# Mutating a minibinder against dihydrofolate reductase

The target is dihydrofolate reductase from Patellogastropoda: MKIVTAMCNESRGIGFKNALPWPKLPGDYKHYRGLVAPKYTGEKTANIKGRLTWLSTDHSESNQPGVINIVITTLPKESLKSSKVHYTSESLSEAHQLALECGIKEDNIWIMGGHGIYKDAIAHPECSHLYLTRIYKEFDSDVTLPAFEHQFQKKRDLTIPDNVQEENGVRYQFEVYERT

The starting design is a 74-residue minibinder: YYFLSAGLDPEERELYFRKMDELEAELARLREELEAAAGGGLSEREREAAEEAVYWERREEFLERLAELRRRRQ

Computed backbone of the complex, before any changes:
Amino acid sequence: MKIVTAMCNESRGIGFKNALPWPKLPGDYKHYRGLVAPKYTGEKTANIKGRLTWLSTDHSESNQPGVINIVITTLPKESLKSSKVHYTSESLSEAHQLALECGIKEDNIWIMGGHGIYKDAIAHPECSHLYLTRIYKEFDSDVTLPAFEHQFQKKRDLTIPDNVQEENGVRYQFEVYERT
Amino acid sequence: YYFLSAGLDPEERELYFRKMDELEAELARLREELEAAAGGGLSEREREAAEEAVYWERREEFLERLAELRRRRQ
Repeated sequence: MKIVTAMCNESRGIGFKNALPWPKLPGDYKHYRGLVAPKYTGEKTANIKGRLTWLSTDHSESNQPGVINIVITTLPKESLKSSKVHYTSESLSEAHQLALECGIKEDNIWIMGGHGIYKDAIAHPECSHLYLTRIYKEFDSDVTLPAFEHQFQKKRDLTIPDNVQEENGVRYQFEVYERT
Repeated sequence: YYFLSAGLDPEERELYFRKMDELEAELARLREELEAAAGGGLSEREREAAEEAVYWERREEFLERLAELRRRRQ
């Protein structure tokens, strides 16, 4: 399984009032889509989200062919108002197993938050990689990314730009980490 | 990762935050009504399910207002 997230460099802020702390960053969204979206006809991927993250999804990405949506919640699947929720799970380990049973490759299982799900993923031995957009500007936030640097080592991925990006007055950088 | 907000410009973000404040106020009223009706006996699961319905309704309202805002700018 792989984490995808973005945070303010100093505060580690990942959200504010159920929104991203920063304004629109089209280049970051394109990077995120390039990581998680199915890339070939017939390719299957899993998106693992907590309930609040699922509720904040615009669902256009959830409707893509080959995407399996797994929502971590104690609520019954029927209480979620979307036909695009394929499974519910009460744990990250159960969600991982469900994705594998659907024939999804380990490298195509994505963890998309929020805070509690990221915390569980950082501690989970089957979470091999963390893809981080590091934002070099501080914005108000009410939720942070849990510490991961003691369990992960920064790695160079040649398919990902390593230079500093700048959009809308915001500098940011793409980073990849691998579990040690 | 809050993807609905990822595509919002500053004016659209302001609309989003206003709608979230309205939602929080509505949820506070709903919690009071549920506590009064059940005598304070509702489980966390039952409370979450009731709140989910309100959230979905407000989400659809926000998407309608967002589309209207974007049309006015064309």

The site includes the target's loop from Phe16 to Leu25, helical residues Asp28, Tyr29 and Tyr32, the stretch from Arg51 to Glu61, and a patch around Leu75. The binder's N-terminus and first helix sit between the loop and target Ser56, its second helix follows the loop, and its third crosses target Leu55.

All structures and outcomes here are computed, and none comes from an experiment. Each step mutates the incumbent, the best design so far, and is compared with it.

## Step 1: L4G/S5M/R13I

L4G/S5M/R13I ranks lower and is discarded. In the incumbent, Leu4 lies against target Ser56 and Asp58, Ser5 hydrogen-bonds to the backbone of target Leu20, and Arg13 to that of Leu20, Pro21 and Trp22. Methionine and isoleucine cannot supply those side-chain bonds, and glycine offers little packing. The variant has no reliable pose, and any of the three could be responsible.

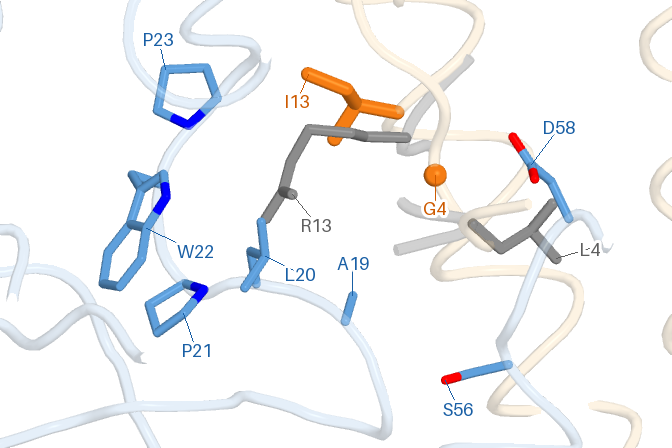
R13I and L4G overlaid on the earlier pose near target Leu20, Trp22 and Ser56, with old side chains gray, new ones orange and target residues blue. Only one of the repeated predictions is pictured each time, with dashes for its possible hydrogen bonds; the text goes by what most predictions agree on, which may be fewer bonds.

## Step 2: G7R

With G7R, predicted affinity is higher, giving a new incumbent. Gly7, in the first helix, only grazes target Lys24. Arginine reaches the target's Tyr29, forms a salt bridge with Asp58 and hydrogen-bonds to Ser60. A long, cationic side chain apparently suits this mixed aromatic and acidic surface.

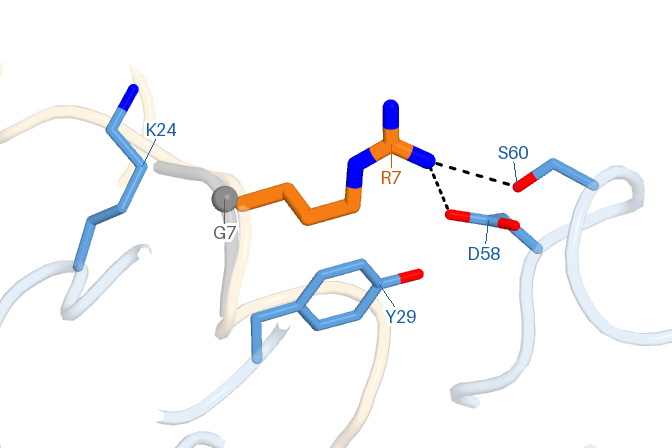
G7R with target Tyr29, Asp58 and Ser60.

## Step 3: F3H/L4M/E48Q

F3H/L4M/E48Q is computed to be unfavorable and is dropped. Phe3 touches target Glu61 in the incumbent, whereas histidine hydrogen-bonds to target Asn18 and Ser56. Met4 preserves leucine's backbone bond to Ser56. Gln48 still touches target Leu75 and adds Arg51, but lacks glutamate's hydrogen bond to Thr74. That loss may contribute, though no mutation is isolated.

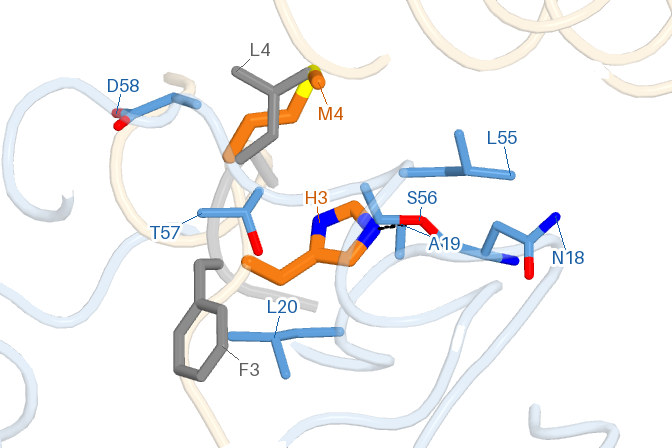
F3H and L4M with target Asn18, Leu20, Ser56 and Asp58.

## Step 4: Y55D/R59S

Y55D/R59S ranks far lower, so the incumbent stays. On the binder's third helix, Tyr55 covers target Leu55, while Arg59 hydrogen-bonds to the backbone of target Leu55 and Thr57. Aspartate is a poor partner for leucine, and serine is probably too short to replace arginine. Either change could explain why no dependable complex emerges.

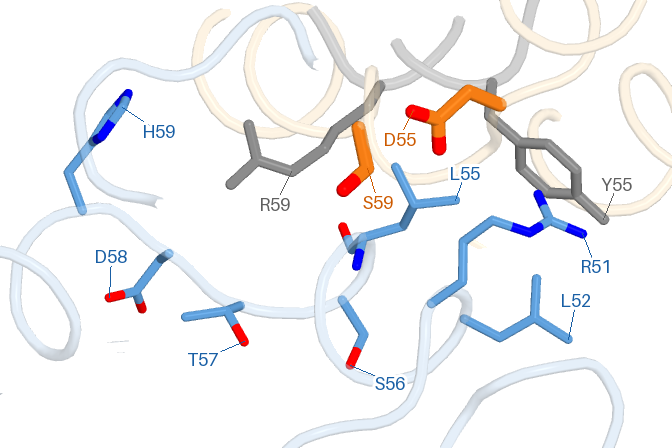
R59S and Y55D overlaid on the earlier pose near target Leu55 and Thr57.

## Step 5: A6K/W56M

A6K/W56M is predicted to be strongly deleterious and is rejected. Binder Ala6 lightly brushes the target's Leu20, Lys24, Leu25 and Tyr29, and binder Trp56 rests on its Leu55, Lys81 and Ser82. Lysine may crowd the first site, and methionine loses the broad ring at the second. With no trustworthy pose, both remain conjectures.

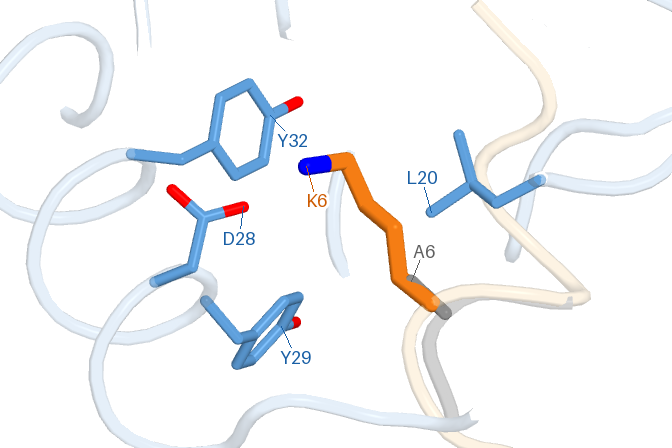
A6K with target Leu20, Asp28, Tyr29 and Tyr32.

## Step 6: D21E

D21E is predicted to be neutral and is not adopted. Asp21, on the second helix, forms a salt bridge with target Lys17, which the longer glutamate scarcely reaches. The bridge may be worth little, or new contacts between binder Tyr1 and target Gly113, Gly114 and Tyr118 may compensate.

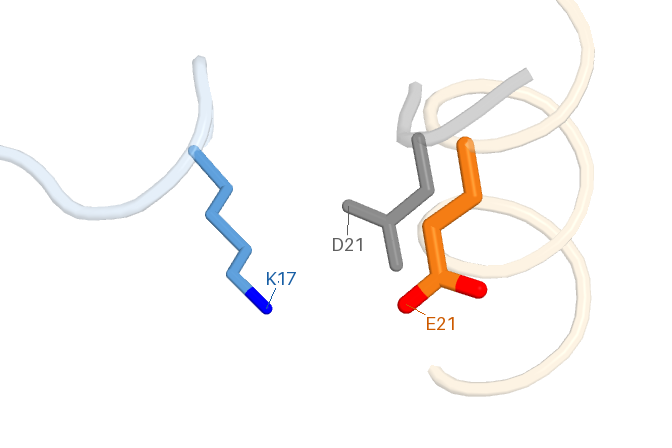
D21E with target Lys17.

## Step 7: E14A/L23A/E52M

E14A/L23A/E52M ranks higher and becomes the incumbent. Binder positions 14 and 23 make no persistent target contact before or after. Met52 lies against the target's Arg51, Leu55 and Leu75, as glutamate does, but gives up the salt bridge to Arg51. A nonpolar side chain plausibly fits better beside two leucines, although the alanines could also help by stabilizing the second helix.

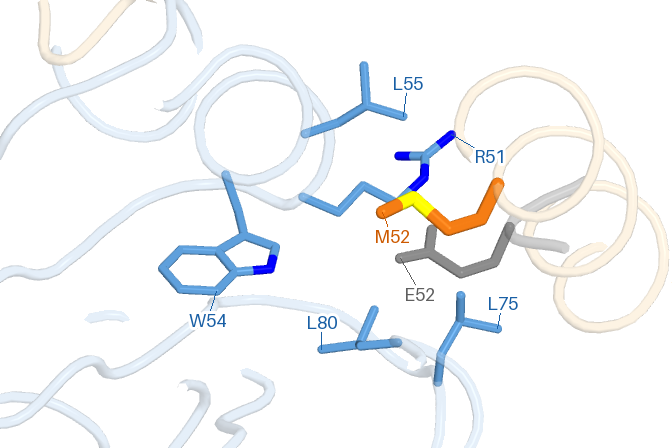
E52M with target Arg51, Leu55 and Leu75.

## Step 8: F3S/A53E

F3S/A53E is computed to be favorable and is carried forward. In this incumbent, Phe3 leans on target Leu20, Thr53 and Ser56. Serine instead touches the target's Tyr32 and hydrogen-bonds to Glu61 and the backbones of Ser56 and Asp58, while binder Tyr2 picks up the Thr53 contact. Binder Glu53 forms a salt bridge with target Lys81, where alanine has no lasting contact. Either set of polar interactions could account for the gain.

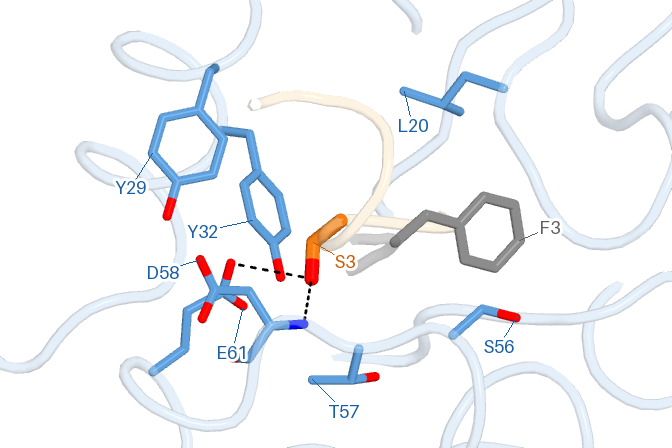
F3S with target Tyr32, Ser56, Asp58 and Glu61.

## Step 9: F17Y

Predicted affinity is lower with F17Y, and phenylalanine is retained. Binder Phe17 sits against the target's Phe16, Lys17 and Ala19. Tyrosine loses Ala19, and binder Arg13 loses its bond to the target's Pro21 backbone. The added hydroxyl may disturb how the second helix meets the loop.

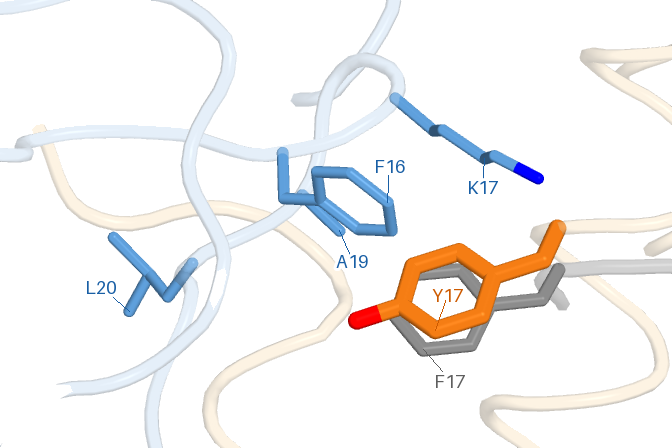
F17Y with target Phe16, Lys17 and Ala19.

## Step 10: L4E/Y16E/R59H

L4E/Y16E/R59H ranks much lower and is set aside. Binder Leu4 contacts target Ser56 through Asp58, Tyr16 hydrogen-bonds to target Asn18 and Ser56, and Arg59 to target Leu55, Thr57 and His59. The mutations put an acid near Asp58, remove an aromatic ring and shorten a hydrogen-bond donor. No credible pose results, and the individual effects cannot be separated.

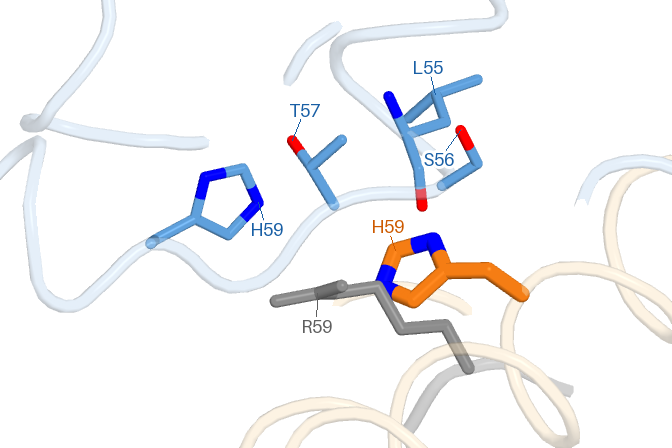
R59H with target Leu55, Thr57 and His59.

## Step 11: S5A/M20L

S5A/M20L is computed to be highly unfavorable, leaving the incumbent in place. Alanine lacks the hydroxyl with which Ser5 can bond to the target's Leu20 backbone, and branched leucine may fit target Asn18 less well than binder Met20 does. The complex cannot be modelled with confidence. As in step 1, suspicion falls on losing Ser5, but it is not changed alone.

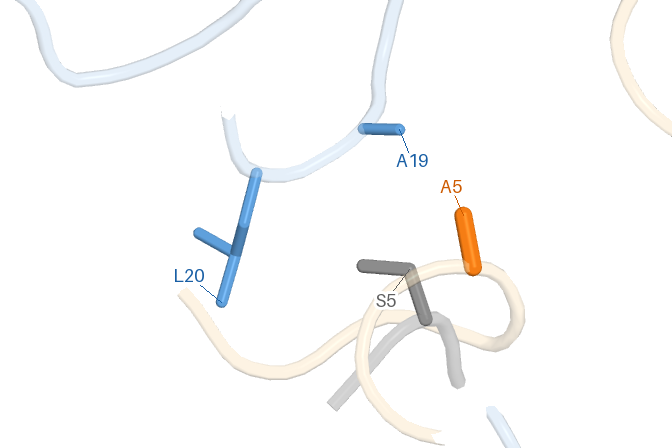
S5A with target Ala19 and Leu20.

## Step 12: R45W

R45W ranks lower and is not kept. Arg45, on the third helix, hydrogen-bonds to the backbone of target Thr74. Tryptophan trades this for packing on target Leu75 and Pro76, apparently a poor exchange. The distant binder residues Tyr1 and Tyr2 also change partners, which the local contacts do not explain.

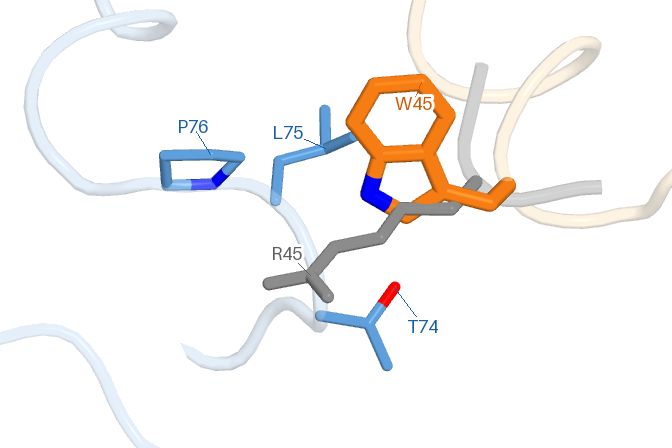
R45W with target Thr74, Leu75 and Pro76.

## Step 13: L4A/R13E/Y55W

For L4A/R13E/Y55W, predicted affinity is far lower, and the variant is abandoned. Alanine trims Leu4's packing against target Ser56 through Asp58. Glutamate cannot donate Arg13's hydrogen bonds to the target's loop backbone, and tryptophan enlarges the ring resting on target Leu52 and Leu55. The arginine is a plausible culprit, but the pose is too uncertain to tell.

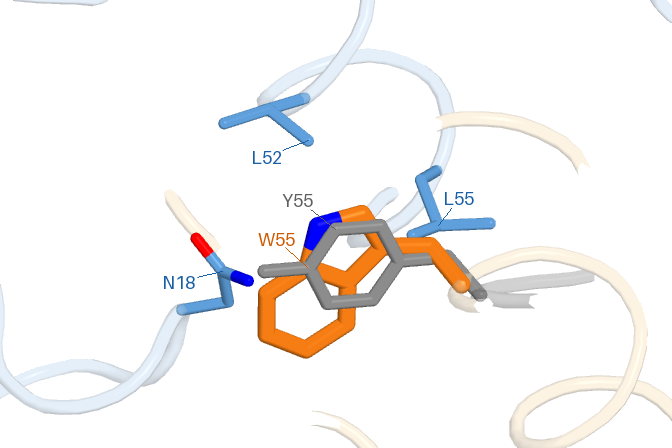
Y55W with target Leu52 and Leu55.

## Step 14: L8Q

L8Q is predicted to be severely deleterious, so leucine stays. Leu8, in the loop after the first helix, hardly meets target Lys24. Glutamine contacts target Pro23 and hydrogen-bonds to the Lys24 backbone, but the binder shifts, and its Tyr1 loses target Leu20, Met112 and Tyr118. The new bond may come at the cost of the N-terminal fit, or leucine may support the binder's own fold.

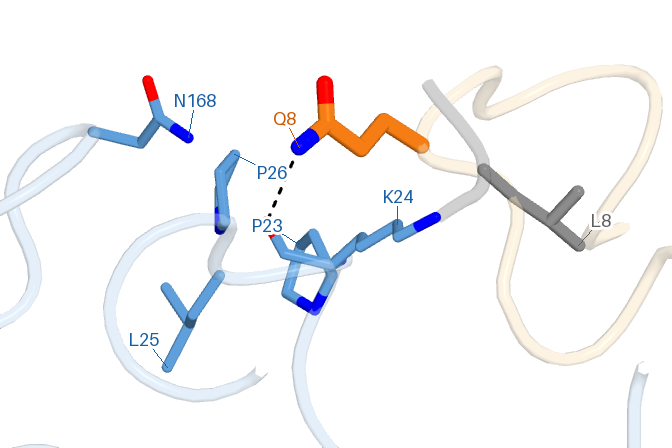
L8Q with target Pro23 and Lys24.

## Step 15: R7Y

R7Y ranks lower, and arginine remains. Tyrosine hydrogen-bonds to target Tyr29 and Glu61 and touches Asp58, but cannot form the salt bridge. Binder Tyr2 also leaves target Gly15, Asn18 and Ala19. Arginine outranks both glycine and tyrosine here, which suggests that its charge matters.

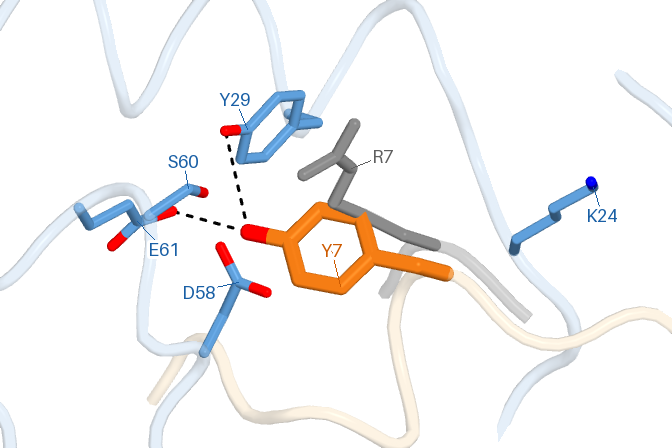
R7Y with target Tyr29, Asp58 and Glu61.

## Step 16: E48K

E48K is computed to be unfavorable and is discarded. Lysine keeps Glu48's packing on target Arg51 and Leu75, but loses the hydrogen bond to Thr74, as glutamine does in step 3. Positive charge beside Arg51 may add a penalty. Binder Tyr1 and Tyr2 rearrange too, so the cause may not be wholly local.

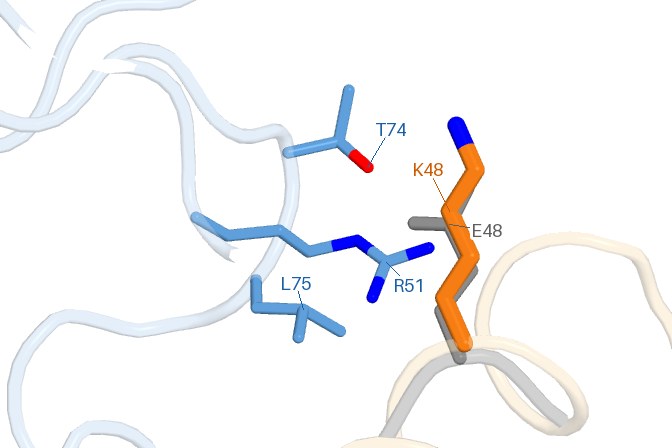
E48K with target Arg51, Thr74 and Leu75.

## The best design

The incumbent from step 8 is the best overall: YYSLSARLDPEERALYFRKMDEAEAELARLREELEAAAGGGLSEREREAAEMEVYWERREEFLERLAELRRRRQ

It carries F3S/G7R/E14A/L23A/E52M/A53E, ranks far higher than the starting design and has a confidently predicted interface.

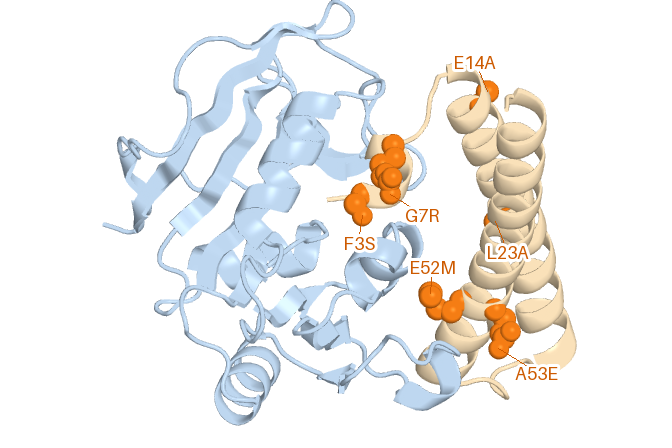
The final complex, with the target pale blue, the binder pale orange and side chains that differ from the start as orange spheres.

## What the target wants

The predictions favor a well-seated binder N-terminus. Tyr1 engages target Leu20, Asp28, Tyr32 and Met112, while Tyr2 lies between the loop and Ser56. Small, polar Ser3 and Ser5 supply hydrogen bonds, and Leu4 supplies packing. Single mutations support arginine at binder position 7, facing target Asp58, and leucine at position 8.

Along the target's loop, the models favor Arg13 as a backbone hydrogen-bond donor and aromatic residues at binder positions 16 and 17, with phenylalanine preferred at 17. On the third helix, they favor nonpolar bulk from Met52, Tyr55 and Trp56 around the target's leucines, flanked by charged Arg45, Glu48, Glu53 and Arg59. Evidence for binder positions 3–6, 13, 16, 20, 52, 53, 55, 56 and 59 comes only from combined mutations, so it is less certain.

The predictions argue against positive charge at binder position 48, against exchanging Arg7 or Arg45 for aromatic rings, and against new contacts that come with a displaced N-terminus.